Student: How does a nanobody grip a site made of an exposed strand edge, with backbone groups available for hydrogen bonding, beside a partly greasy helix? My target is the bacterial thiamine biosynthesis protein ThiS.

Target sequence: MLNISVNNQEFSVAEDCNLVQLILAAGFADQRIALAVNGEFVPKAQYSTTQLSQRDRVDIVKPIGGG

Starting nanobody: QVQLVESGGGLVQAGGSLRLSCAASGNLDGRFSMGWYRQTPGSQRELVATIGDKLFNDAGNTNYVDSVKGRFTISGDNAKNTVYLQMSSLKPEDTAVYYCNLKEFFPAFGIDIHYWGQGTQVTVSS

The two are predicted to dock like this:
Amino acid sequence: MLNISVNNQEFSVAEDCNLVQLILAAGFADQRIALAVNGEFVPKAQYSTTQLSQRDRVDIVKPIGGG
Amino acid sequence: QVQLVESGGGLVQAGGSLRLSCAASGNLDGRFSMGWYRQTPGSQRELVATIGDKLFNDAGNTNYVDSVKGRFTISGDNAKNTVYLQMSSLKPEDTAVYYCNLKEFFPAFGIDIHYWGQGTQVTVSS
């Protein structure tokens, strides 16, 4: 299990967790978002192939009023 | 989306008792467990006790760390979405900040989401 943060919230995720599943669990399904891992933006085309590491910081924002 | 509010900490003499409370609010419709952790300066957070899936009165789903068995009791009140930790026979080594935790499960994805309270100080004097 990897311990990561998503919008400063603690998540425990499987080592093979992909960002599509993470977006769904974080409550952003079917939304237009921008996503960064450790400050580096990740294009939507790379969500299913981006691997997470221990202590990664994931930030998910909505285009208008990211919270 | 879930908030936890702790109360009940304080200063107590060794051998005394305290009761901690943690009220949960927000979206509580999912699968979750609640529990208490504690932390001393310079150490990692340690599990103290957990109570199982959504029903605080299901006695078969409680777990305790060995150092508190027989002294601490975790319980819940479904109507108030509140979990309690009754601490008895307190020892100086129980001195710590106690944190309420709610863990929301997404087993199909292998993801757990952790929610933490602000922490409440328990100090046991000798």

Tutor: It has to make up for the water it displaces from polar groups while fitting the nonpolar surface. In the starting model, the binder's CDR3 loop runs along the target strand from Q9 to V13 and reaches the helix around Q21 to A25. Numbering is sequential along each chain, with no antibody scheme. All structures and binding outcomes here are computed estimates, and none has been measured. Each step is compared with the parent, the best design up to that point.

Student: Binder I113 packs against target Q9 and F11. Can I order I113G without expecting to lose binding?

Tutor: No, predicted binding drops sharply, and no reliable pose emerges. Glycine removes the side chain covering F11 and loosens the backbone, and either could be costly.

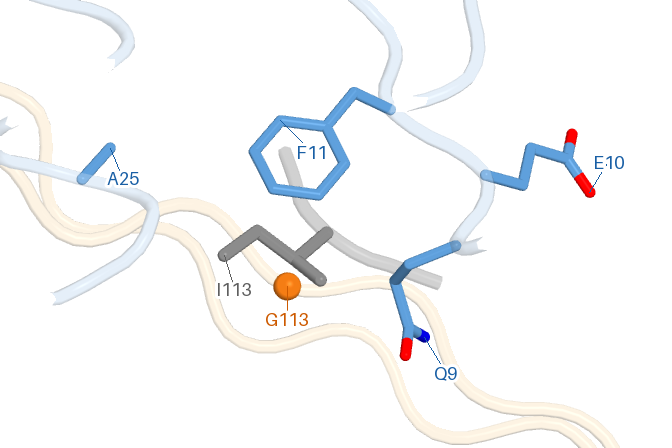
I113G laid onto the parent's pose near target Q9, E10, F11 and A25, with old side chains gray, new ones orange and target residues blue in all close-ups. Each close-up shows one of several predicted models, with close polar atoms joined by dashes; only those that persist from model to model count as bonds in the text.

Student: Binder G110 makes a backbone hydrogen bond with target A14. How does predicted affinity change with G110R?

Tutor: It rises. Arginine keeps that bond, packs against A14 and forms a salt bridge with target D16. Reaching this acidic neighbor probably explains the gain, and the variant becomes the parent.

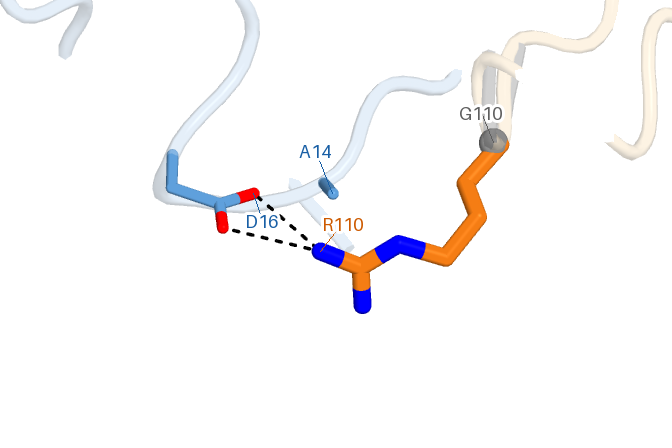
G110R beside target A14 and D16.

Student: Binder F106 rests on A25 in the target helix. Would F106I be a setback in the predictions?

Tutor: No, more like standing still. Isoleucine also covers A25, although binder I111 loses contact with target Q21. An aromatic ring seems unnecessary against so small a side chain. The parent keeps F106.

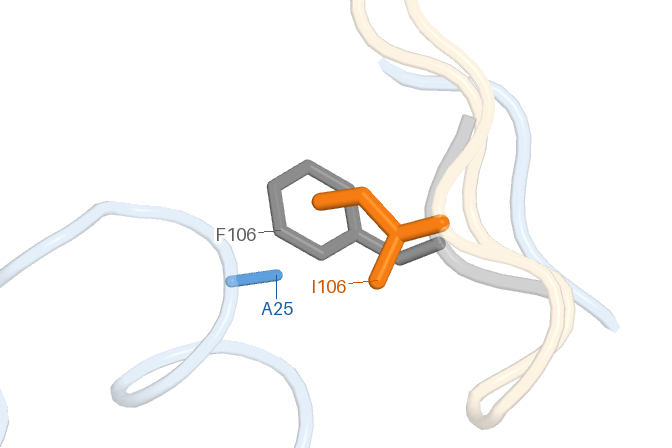
F106I beside target A25.

Student: Binder I111 nestles among target F11, V13, C17, Q21, L22 and A25. Is I111P predicted to bind worse than the parent?

Tutor: Yes, far worse, and the model finds no convincing placement. Proline probably fills this hollow between strand and helix poorly, and its ring may distort the backbone that pairs with the target.

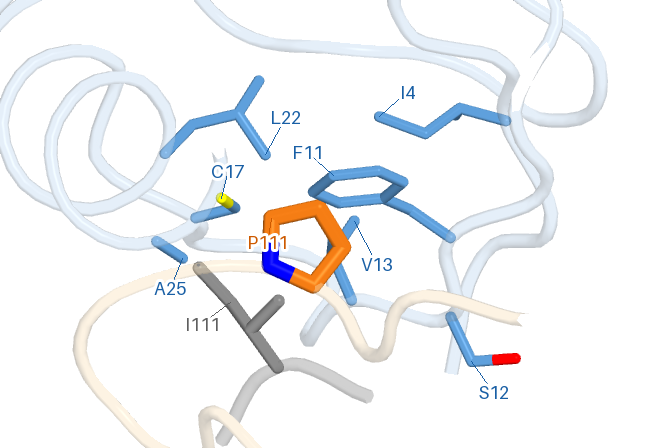
I111P laid onto the parent's pose among target F11, V13, C17, L22 and A25.

Student: Back to binder F106 and its contact with target A25. Is predicted binding lost with F106G?

Tutor: Yes, it declines steeply, leaving the pose uncertain. Since isoleucine is tolerated, I infer that this position needs some nonpolar bulk, whether to cover the helix or to support the loop.

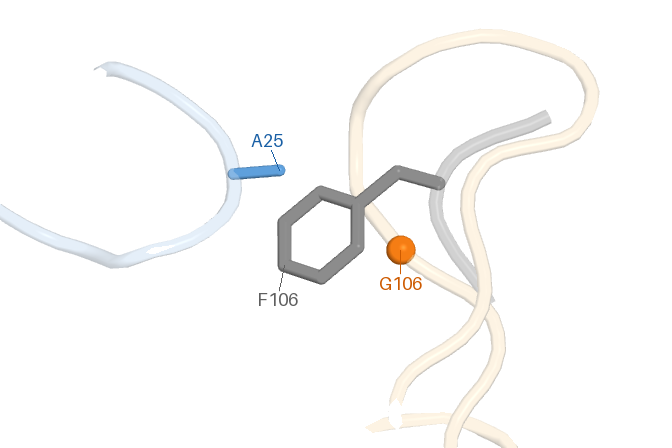
F106G beside target A25.

Student: Is I111M, replacing the binder isoleucine between the target's strand and helix, a stronger binder in the model?

Tutor: No, it is predicted to be weaker, though the drop is smaller than with proline. Its pose is unreliable too. Methionine is nonpolar but longer and more flexible, which suggests that shape matters here as well as greasiness.

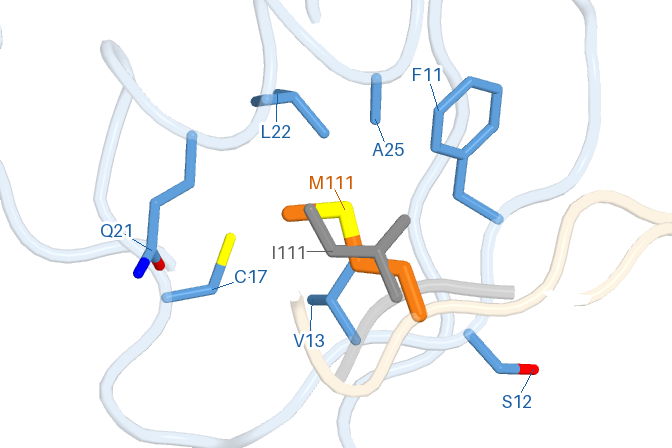
I111M among target F11, V13, C17, Q21, L22 and A25.

Student: In this parent, binder I113 touches target Q9, F11 and A25. Can I order I113Q and expect binding to hold?

Tutor: No, binding likely drops a long way, and no trustworthy pose is found. Glutamine offers bulk but brings a polar amide to a largely nonpolar patch. Taken with glycine, it points to a need for hydrophobic packing.

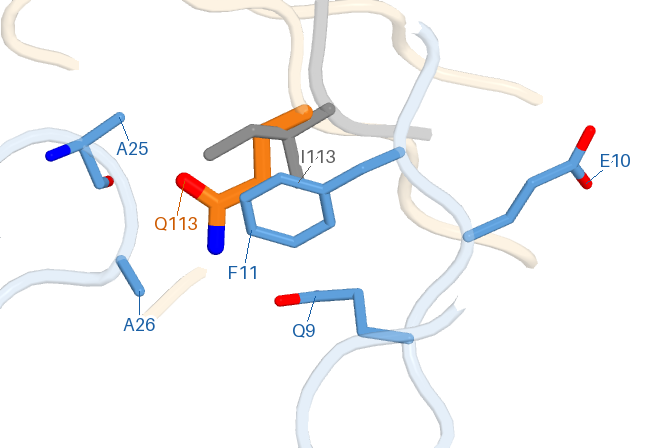
I113Q laid onto the parent's pose near target Q9, F11, A25 and A26.

Student: Binder R110 bonds and packs with target A14 and pairs with D16. What does R110A do to predicted affinity?

Tutor: It falls. The backbone bond to A14 survives, but the packing and salt bridge disappear. That supports crediting arginine's side chain for the earlier gain.

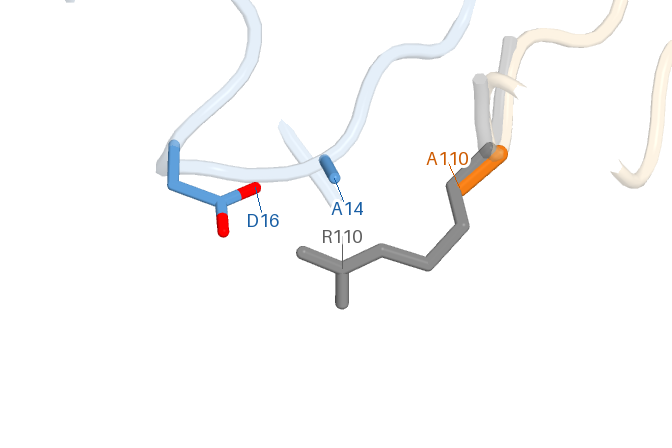
R110A beside target A14 and D16.

Student: Would R110L, replacing that same binder contact with target A14 and D16, be a predicted move backward?

Tutor: Yes, modelled binding worsens greatly, with no dependable pose. Leucine cannot pair with D16. Neither can alanine, though, so the contacts leave the extra damage unexplained.

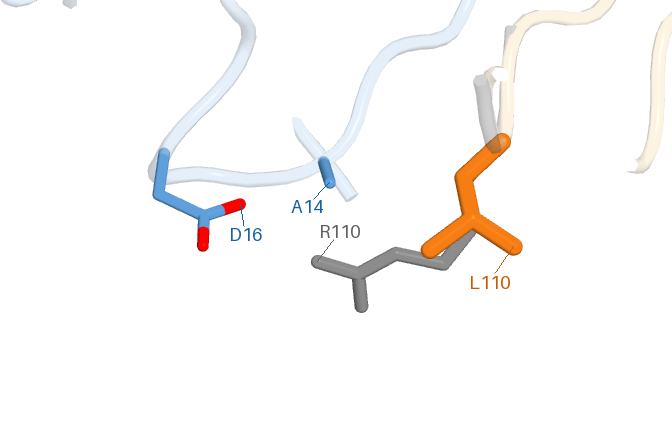
R110L beside target A14 and D16.

Student: Binder H114 pairs its backbone with target E10, packs against E10 and F11, and hydrogen-bonds to S12. Does H114D compute as worse than the parent?

Tutor: Yes, much worse, and its position on the target is unresolved. Aspartate removes the ring and would put a negative charge near E10, so lost packing and repulsion are both plausible causes.

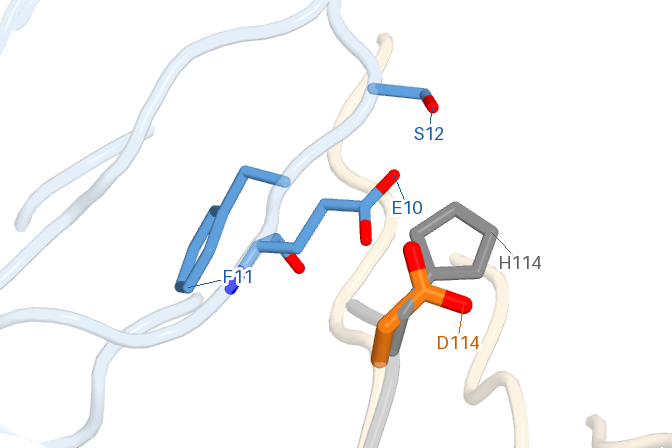
H114D laid onto the parent's pose near target E10, F11 and S12.

Student: Binder D112 contacts target S12 backbone to backbone. Does the model lose binding with D112G?

Tutor: Yes, predicted binding declines. The S12 bond remains, but binder F106 slips off target A25. Glycine may make this stretch too flexible to hold the rest of the loop in place.

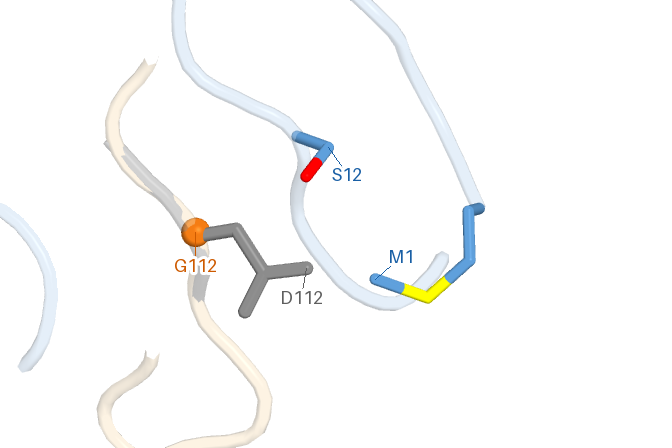
D112G near target M1 and S12.

Student: Binder F109 lies against Q21 and L24 on the target helix. Is F109L expected to be a stronger binder?

Tutor: Yes, it is predicted to be stronger. Leucine keeps both contacts and adds target A25, although binder H114 stops packing on target F11. The smaller, branched side chain may fit the helix more closely. The parent now carries F109L+G110R.

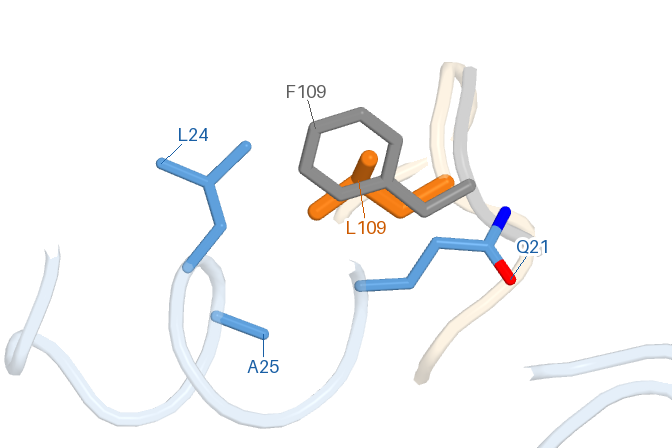
F109L against target Q21, L24 and A25.

Student: Binder I111 still sits in the hollow lined by target F11, V13 and L22. Can I order I111R with no expected loss of binding?

Tutor: No, predicted binding falls drastically, without a credible pose. Arginine would probably crowd the hollow and bury a charge among nonpolar groups. Like proline and methionine, it seems unable to match isoleucine's fit.

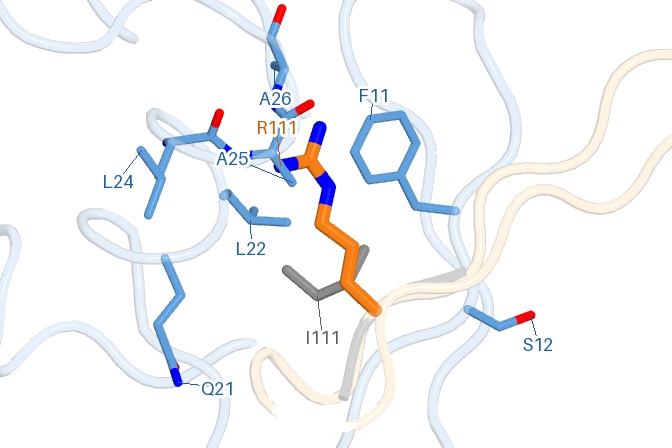
I111R laid onto the parent's pose near target F11, Q21, L22 and A25.

Student: Describe the change in predicted affinity from D112S, at the binder residue whose backbone pairs with target S12.

Tutor: It holds steady, and so does the S12 bond. The acidic group appears dispensable, while serine may restrain the backbone better than glycine does. The parent stays as it is.

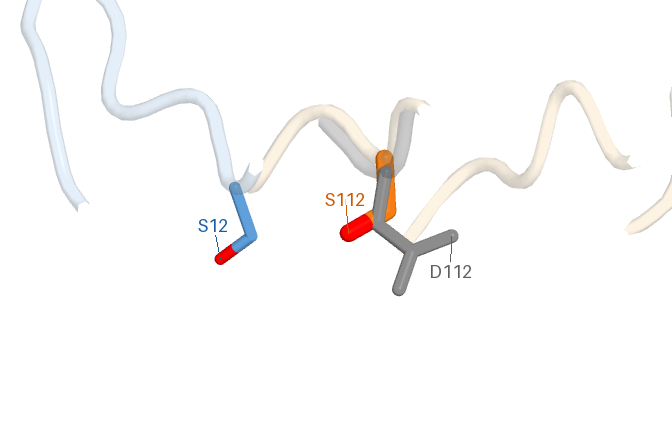
D112S beside target S12.

Student: Binder F106 now only grazes target A25. Would F106L set the design back in the predictions?

Tutor: No, it comes out about level. Leucine packs against A25, and binder L109 gains a hydrogen bond involving the backbone with target Q21. Extra contacts evidently need not bring a net gain, and F106 stays.

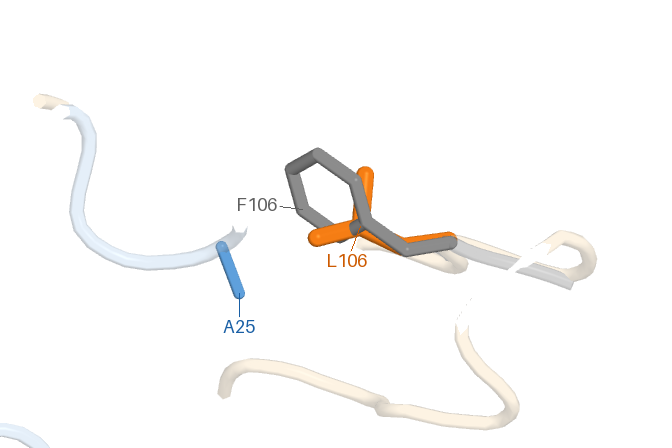
F106L beside target A25.

Student: Binder Y115 packs against target Q9. Is Y115L modelled as worse than the parent?

Tutor: Yes, by a wide margin, and no pose is convincing. Tyrosine's flat ring may lie against the glutamine in a way leucine cannot, though that lone contact hardly explains so large a loss.

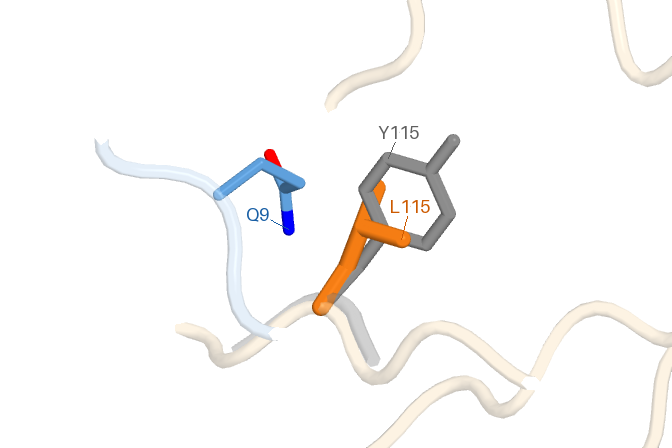
Y115L laid onto the parent's pose beside target Q9.

Student: And with Y115N, replacing the same binder ring on target Q9, is predicted binding lost?

Tutor: Yes, it declines, though less than with leucine. Asparagine hydrogen-bonds to Q9, but the packing goes, as does binder H114's backbone bond to Q9. A polar contact seems only a partial replacement for the ring.

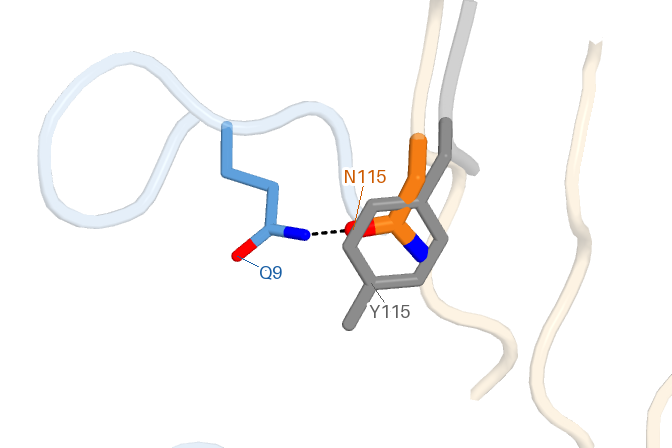
Y115N beside target Q9.

Student: Binder D112 still has just its backbone bond with target S12. Is D112I a stronger binder by prediction?

Tutor: Yes, stronger in the model. Isoleucine keeps the bond and packs against target M1, while binder H114 regains contact with target F11. Its branched side chain also favors an extended backbone, which could fit the trend from glycine through serine and aspartate. D112I joins the parent.

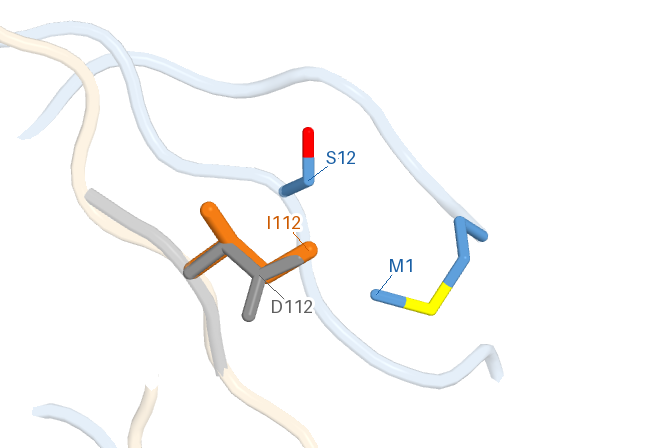
D112I near target M1 and S12.

Student: Binder R110 still engages target A14 and D16. Can I order R110Y and expect to keep the binding?

Tutor: No, binding likely drops. Tyrosine retains the backbone bond to A14 but loses the packing and salt bridge, and binder I112 loses touch with target M1. Bulk apparently cannot replace arginine's reach and charge.

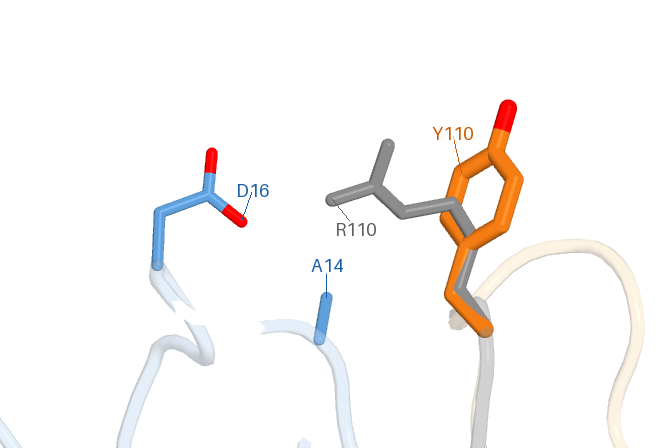
R110Y beside target A14 and D16.

Student: Which design comes out best overall?

Tutor: The one carrying F109L+G110R+D112I. It is predicted to bind far better than the starting nanobody, and its modelled interface is confident.

Final sequence: QVQLVESGGGLVQAGGSLRLSCAASGNLDGRFSMGWYRQTPGSQRELVATIGDKLFNDAGNTNYVDSVKGRFTISGDNAKNTVYLQMSSLKPEDTAVYYCNLKEFFPALRIIIHYWGQGTQVTVSS

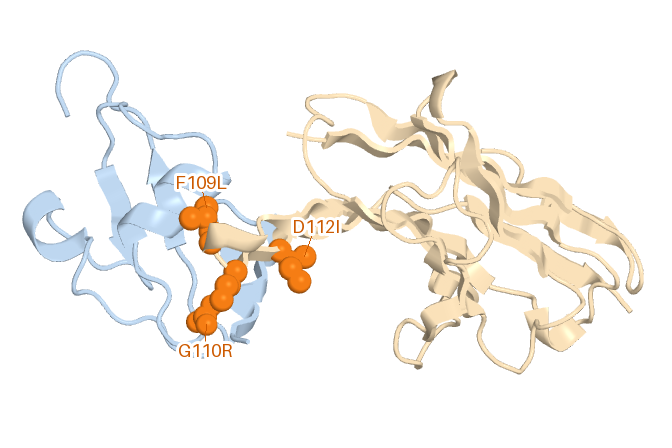
The whole final complex, with the target pale blue, the binder pale orange and the side chains changed by F109L+G110R+D112I as orange spheres.

Student: So what does this target want from a binder?

Tutor: The predictions favor an extended CDR3 whose backbone at 110, 112 and 114 pairs with target A14, S12 and E10. Between those positions, they favor isoleucine at binder 111 for the hollow between strand and helix, and at 113 over target F11. Against the helix, leucine suits binder 109, while 106 takes phenylalanine, isoleucine or leucine.

They also favor arginine at binder 110 to reach target D16, isoleucine at 112 beside target M1, histidine at 114 by target E10 and S12, and tyrosine at 115 against target Q9. Binder W116 hydrogen-bonds to target E10, but no substitution tests its importance.

The predictions argue against glycine at binder 106, 112 or 113, against proline, methionine or arginine at 111, and against glutamine at 113. They likewise disfavor an acid at 114, an uncharged residue at 110, and giving up the ring at 115.